Researcher: The target is a DUF934 domain-containing protein from Azonexus sp.

Target sequence: MSQLIKNQAVAVDAWQKLEIPEGETPETVALPAGDILFPLAVWQARKTEIISGHKRIGLWLEPADRVEDVAGDLDYFIVIAINFPKFVDGRGYSTASLLRQRYAYPGELRAVGDVLHDQLFYMLRVGFDSYALKDGKNAVYAIEAGFSTFGETYQASTRQPQPLFRRRA

Starting minibinder: GLSLKEMYKIVEEIMSEIVDYALKLFLDSDDDDDDDDDDDERVPALFHFMMVVLFPIRRILKKLIKEERRRRRRRQ

Modelled complex:
């Protein structure tokens, strides 16, 4: 069971990803009640149904999903989960950056899948604010270790990181 | 030369600069229609390089730093 970090604290997770069973399609899968993260293909096929049946709606994006295909609907989603199928997959960072910088998405951006403590600093930097850790990973440790840089050089560093505020030509 | 800690810091600085540059590319591109396609390809490539090349190097350096500290403690 994975643990959720939200705003740098352990949190309770009510959201569940809609899994499409073998033999089903986005058009045929049953839409469960509750706080559901809908895959993009299910949202595209069943938008009207989802809106009428759910008060709170989440979106689940895979690395190859394009934000522009859902950009007109961003206001519907309280949370957008972005999957990292492998920890070295960099596409989710680009998706989060695009949502925050180009589309100004104000809701929760969640990293899910193969999410490890030493990715969290960079995930925070690109706009993630919640993290469903890889199964078996400890959230308390990840909070302690994951949101800072290498601590052995603390005497030379400051708490005011200049690069985040600097624009480059 | 460079110590393991200095190499680790350099790798982290490069990763931070990649993030800053990628964010700037998407921020600036919302005003220009000709640059959007190039940024849409360059930003994923930047994060790919960061995660496939730099991130593993950072992990290796961190492991080597921890091993160096254990060896120093055993000798003292």

Modeller: All structures and binding outcomes here are computed predictions, not measurements.

Researcher: What happens with binder Asp36 to Glu and Met51 to Leu?

Modeller: Asp36 has no stable target contact, while Met51 rests on target Val88, Gly90 and Tyr93. Predicted affinity falls, so the starting design remains the parent. Leucine keeps Val88 and Tyr93 but loses Gly90. Its branched shape may fit less well than flexible methionine, though neither edit is tested alone.

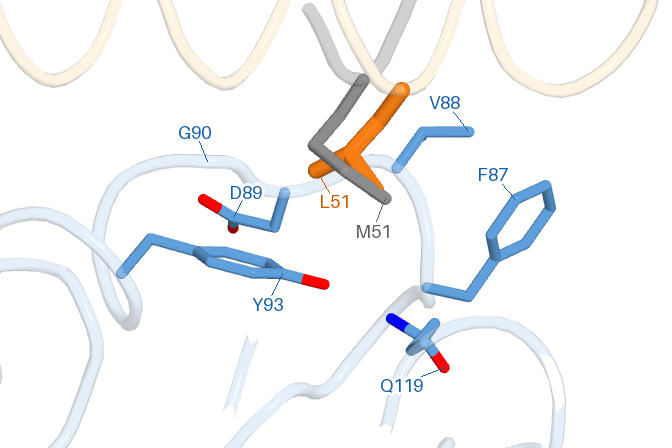
Binder Met51 to Leu near target Val88, Gly90 and Tyr93, with the old side chain gray, the new one orange and target residues blue. Here and below, any dashes link polar atoms that lie close in one sampled model; some don't hold up in repeat predictions, and the text doesn't count them.

Researcher: And binder Lys5 to Ile, Leu23 to Asp, Phe26 to Lys and Val43 to Ala?

Modeller: Leu23 and Phe26 both meet target Ser97 and Gln101, and Phe26 also covers target Leu98. Val43 touches target Ser94, and Lys5 has no regular partner. This mutant ranks far worse. The binder shifts, Asp23 and Lys26 hydrogen-bond to target Ser97 and Ser94 respectively, and Ala43 hardly reaches Ser94. The new bonds probably cannot repay the lost hydrophobic packing.

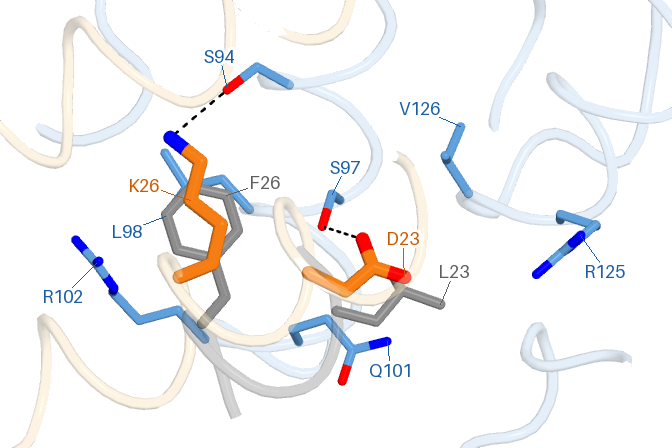
Binder Phe26 to Lys and Leu23 to Asp beside target Ser94, Ser97, Leu98 and Gln101.

Researcher: What about binder Lys24 to Arg with Asp30 to Asn?

Modeller: Neither original residue consistently touches the target. Predicted affinity is essentially unchanged, and the parent stays. The replacements find no lasting partners either, which likely explains the tolerance.

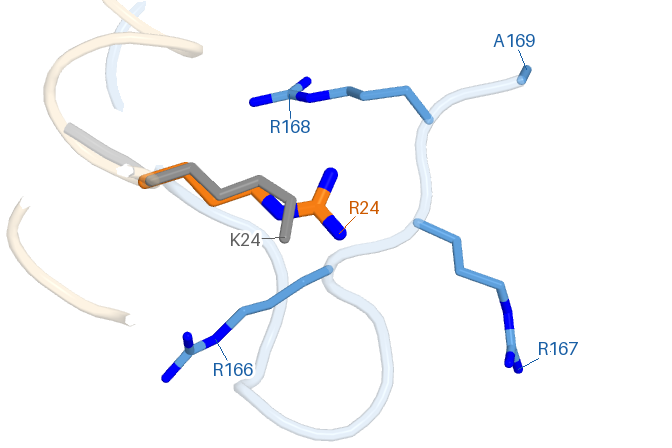
Binder Lys24 to Arg, with target Arg166, Arg167 and Arg168.

Researcher: How do binder Glu12 to Ile and Ile65 to Tyr fare?

Modeller: Glu12 lies against target Thr149 and Phe150 and hydrogen-bonds to the latter's backbone, while Ile65 makes no persistent contact. The pair is predicted to impair binding. Ile12 retains only Thr149, and Tyr65 gains nothing. Isoleucine's side chain cannot hydrogen-bond, so a looser hold on this target loop is a plausible cause.

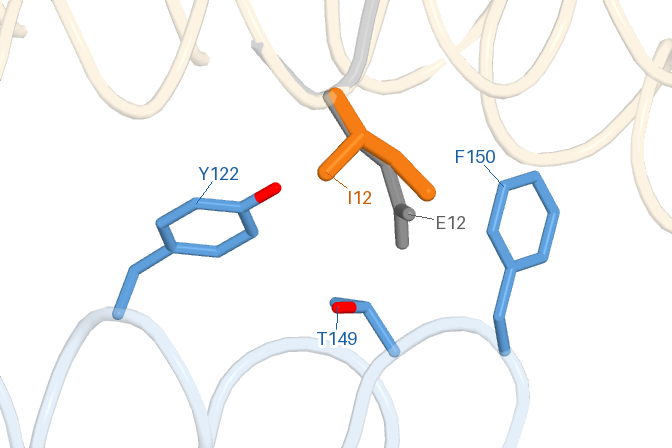
Binder Glu12 to Ile near target Tyr122, Thr149 and Phe150.

Researcher: Suppose the binder takes Glu12 to Pro, Met15 to Asp, Glu17 to Asp and Asp28 to Pro.

Modeller: Glu12 holds that same loop and Met15 leans on target Tyr122, while Glu17 and Asp28 lack stable contacts. Predicted affinity falls sharply, and no reliable bound arrangement emerges. Prolines may disrupt the binder's first helix, and aspartate may suit the tyrosine ring poorly, but these effects cannot be separated.

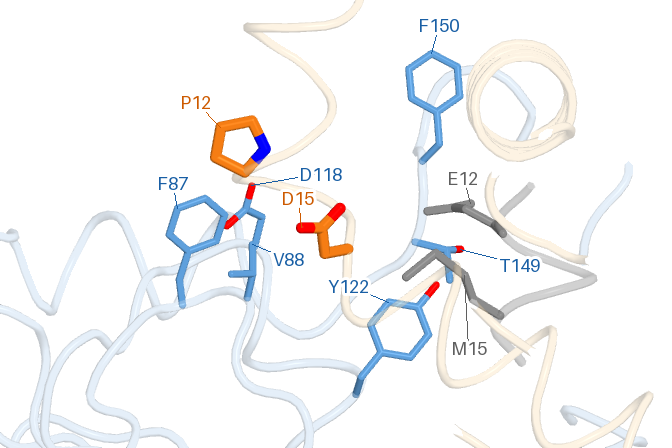
Binder Glu12 to Pro and Met15 to Asp overlaid on the parent's pose, with target Tyr122, Thr149 and Phe150.

Researcher: What of binder Lys24 to Ser and Phe26 to His?

Modeller: Lys24 has no regular partner, and Phe26 covers target Ser97, Leu98 and Gln101. The mutant ranks about level with the parent and is not carried forward. His26 sits against target Ser94, Ser97 and Leu98, hydrogen-bonding to Ser97, while nearby packing rearranges. A flat ring may be enough here, even a polar one.

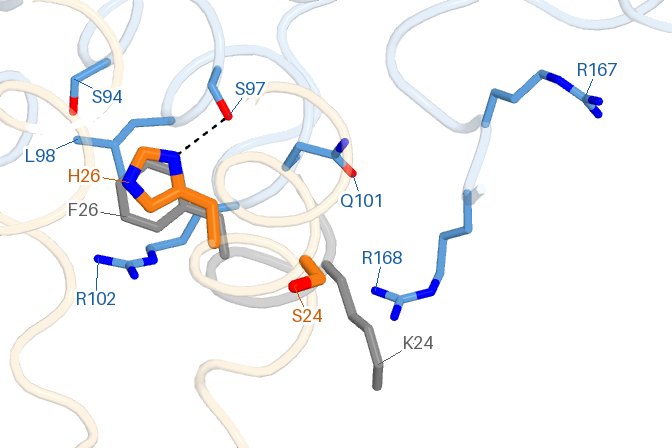
Binder Phe26 to His and Lys24 to Ser, with target Ser94, Ser97, Leu98 and Gln101.

Researcher: And binder Glu17 to Asp with Arg59 to Lys?

Modeller: Glu17 does not engage the target steadily, whereas Arg59 lies on target Phe87 and forms a salt bridge with target Asp118. These edits are predicted to impair binding greatly. Lys59 keeps neither interaction, and Asp17 adds none. Positive charge alone seems insufficient, perhaps because arginine's reach and flat guanidinium group let it meet both ring and carboxylate.

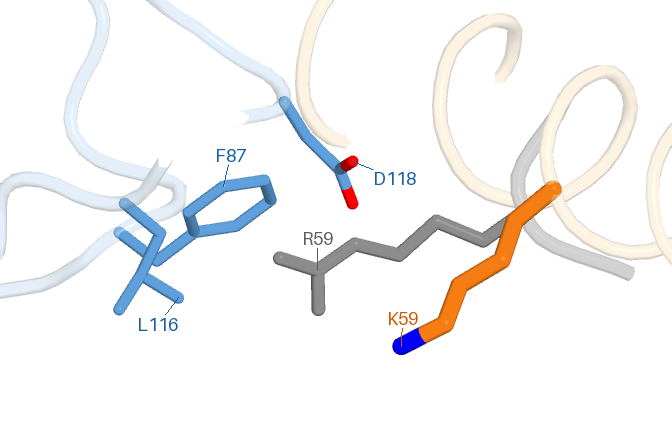
Binder Arg59 to Lys beside target Phe87, Leu116 and Asp118.

Researcher: What follows from binder Glu17 to Gly and Asp40 to Trp?

Modeller: Of the two, only Asp40 has a firm partner, through a salt bridge to target Arg102. The mutant ranks worse. Trp40 settles against target Leu98 and Arg102 but cannot pair charges. That loss may outweigh the added packing, and glycine could also loosen the first helix.

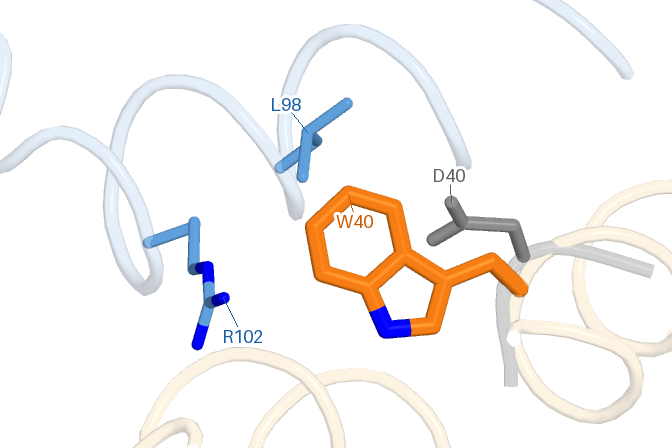
Binder Asp40 to Trp with target Leu98 and Arg102.

Researcher: How about binder Asp20 to Phe and Asp30 to Asn?

Modeller: Asp20 forms a salt bridge with target Arg125, and Asp30 has no lasting contact. Predicted affinity falls steeply. Phe20 only grazes target Arg125 and Pro163. Since Asp30 to Asn is tolerated in an earlier mutant, the missing bridge is the likelier cause.

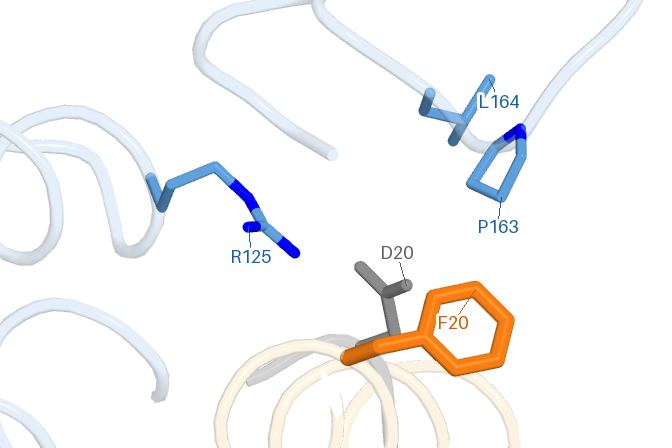
Binder Asp20 to Phe near target Arg125, Pro163 and Leu164.

Researcher: What do binder Met51 to Phe and Arg69 to Lys do?

Modeller: Met51 sits on target Val88, Gly90 and Tyr93, while Arg69 lacks a stable partner. Together the edits are predicted to impair binding. Phe51 adds target Phe87, Gln119 and Tyr122 but loses Gly90, as leucine does, and binder Leu23 and Phe47 give up some contacts. The rigid ring may disturb the surrounding fit despite touching more of the target.

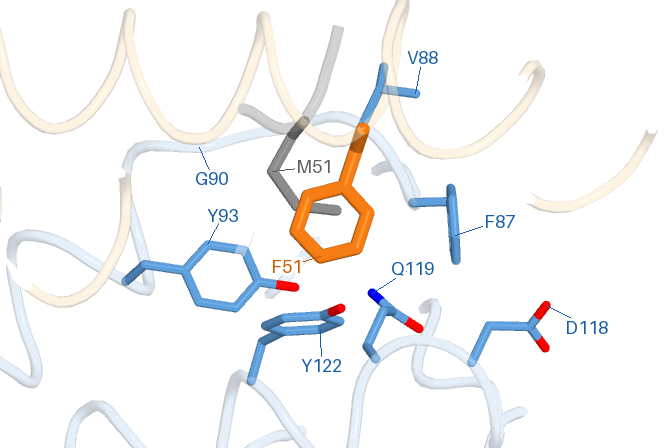
Binder Met51 to Phe among target Phe87, Val88, Gly90, Tyr93, Gln119 and Tyr122.

Researcher: And binder Leu23 to Gln plus Met50 to Gln?

Modeller: Leu23 contacts target Ser97 and Gln101, and Met50 rests on target Tyr93. This mutant ranks far worse and cannot be placed on the target with confidence. Polar amides probably suit these packing positions poorly, although either edit could dominate.

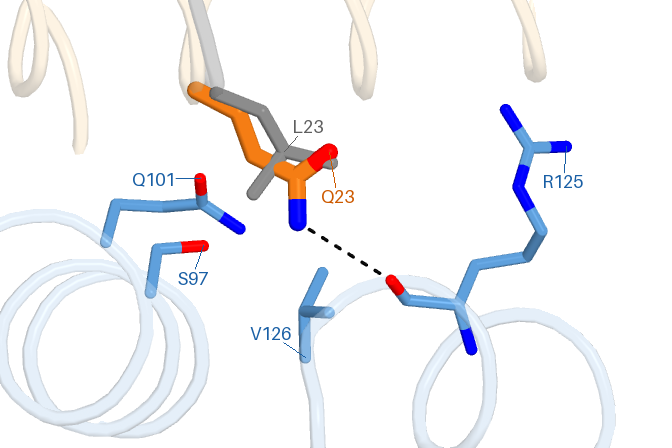
Binder Leu23 to Gln, with target Ser97, Gln101, Arg125 and Val126.

Researcher: What about binder Glu12 to Ser, Leu23 to Met, Asp28 to Asn and Asp30 to Ala?

Modeller: Glu12 engages target Thr149 and Phe150, Leu23 meets target Ser97 and Gln101, and neither aspartate has a steady partner. Predicted affinity rises, and this mutant becomes the parent. Ser12 hydrogen-bonds through its backbone to target Tyr122, which binder Arg58 now also engages. Met23 spans target Gln101, Arg125 and Val126, Ala30 brushes target Arg102, and Asn28 stays unengaged. Methionine's longer hydrophobic reach and the new bonds to Tyr122 may help, but no single edit can take the credit.

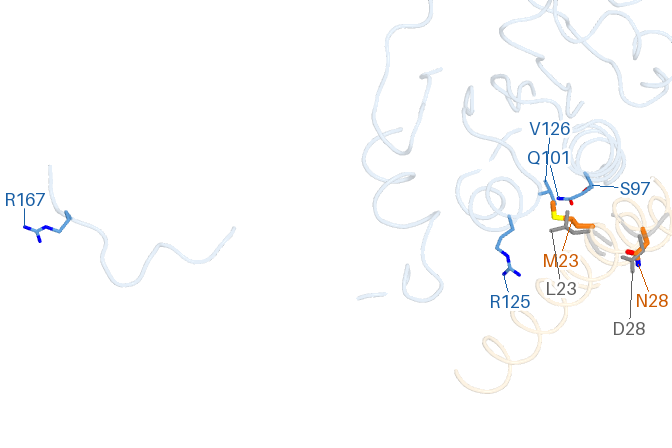
Binder Leu23 to Met and Asp28 to Asn, with target Ser97, Gln101, Arg125 and Val126.

Researcher: On that parent, what happens with binder Phe47 to Thr and Arg69 to Met?

Modeller: Phe47 nestles among target Gly90, Tyr93, Ser94 and Val126, while Arg69 has no regular contact. The mutant ranks far worse, with no trustworthy bound structure. Threonine is probably too small and polar to fill the space the ring occupies.

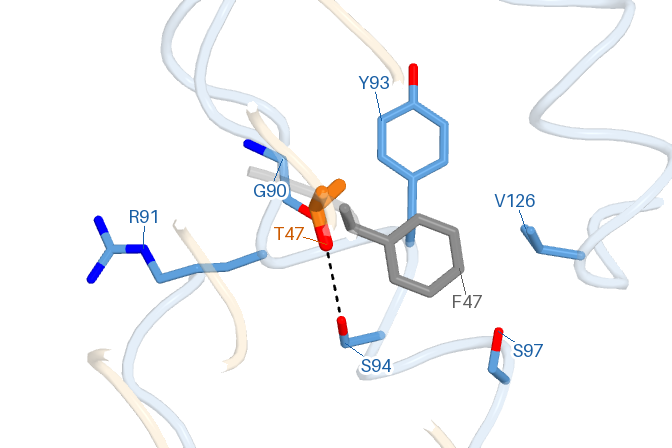
Binder Phe47 to Thr amid target Gly90, Tyr93, Ser94 and Val126.

Researcher: And binder Ser16 to Ile with Asp36 to Ala?

Modeller: Ser16 hydrogen-bonds to target Arg125, and Asp36 just skims target Arg102 in this parent. The pair is predicted to improve binding, so both edits pass into the new parent. Ile16 presses against target Phe121 and Arg125, while Ala36 remains marginal. Covering an aromatic ring and arginine's hydrocarbon stem may be worth more than the serine's bond, though the edits are not tested separately.

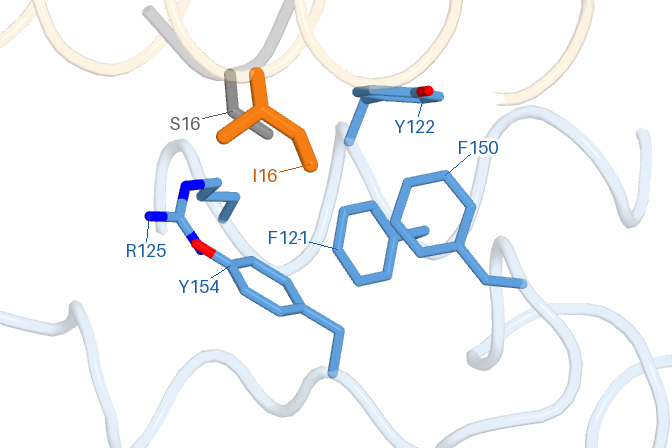
Binder Ser16 to Ile beside target Phe121, Tyr122 and Arg125.

Researcher: How do binder Ser12 to Thr, Phe26 to Met, Pro44 to Ala and Arg59 to His fare?

Modeller: Ser12 now contacts target Tyr122 and Phe150, and Phe26 covers target Ser97, Leu98, Gln101 and Arg102. Pro44 grazes target Ser94, and Arg59 holds target Phe87 and Asp118. Predicted affinity falls greatly, so the parent stands. The placement is too uncertain to reveal new contacts. Losing arginine's salt bridge would fit the earlier lysine result, but the other edits may contribute.

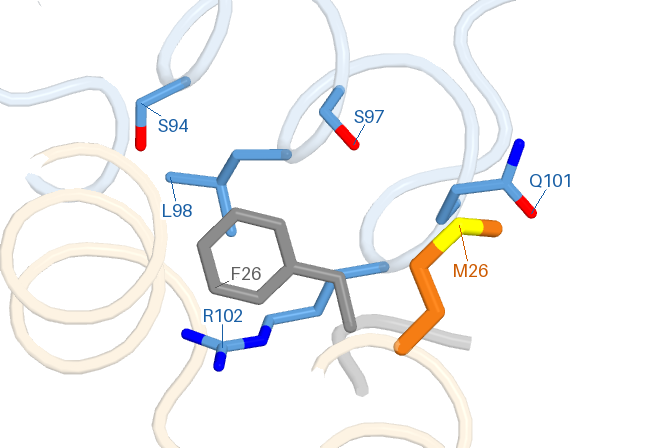
Binder Phe26 to Met overlaid on the parent's pose, with target Ser97, Leu98, Gln101 and Arg102.

Researcher: Which design ranks best overall?

Modeller: The binder carrying Glu12 to Ser, Ser16 to Ile, Leu23 to Met, Asp28 to Asn, Asp30 to Ala and Asp36 to Ala. It ranks far better than the start, with a confidently predicted interface.

Final sequence: GLSLKEMYKIVSEIMIEIVDYAMKLFLNSADDDDDADDDDERVPALFHFMMVVLFPIRRILKKLIKEERRRRRRRQ

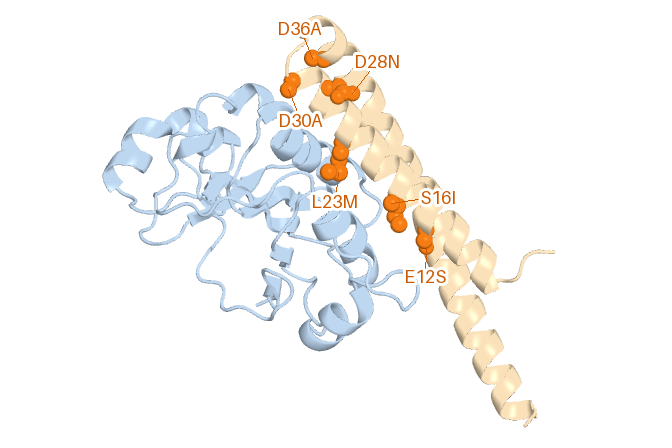
The final complex, with the target pale blue, the binder pale orange and side chains that differ from the start as orange spheres.

Researcher: What does this target want from a binder?

Modeller: The predictions favor hydrophobic packing from both binder helices, supported by salt bridges, although grouped edits make each position's role an inference. On the first helix, they favor Ile16 against target Phe121 and Arg125, flexible Met23 reaching target Val126, and a ring, Phe or His, at position 26 over target Leu98. Small Ser12 fits beside target Tyr122 and Phe150. On the second helix, they favor aromatic Phe47 with Met50 and Met51 around target Tyr93. The charge pairs to keep are binder Asp20 with target Arg125, binder Asp40 with target Arg102, and binder Arg59 with target Asp118.

They disfavor binders with polar replacements at 23, 47 or 50, Leu or Phe at 51, Ile at 12, or prolines in the first helix. They also argue against trading a salt bridge for an aromatic side chain, or treating lysine as a substitute for Arg59.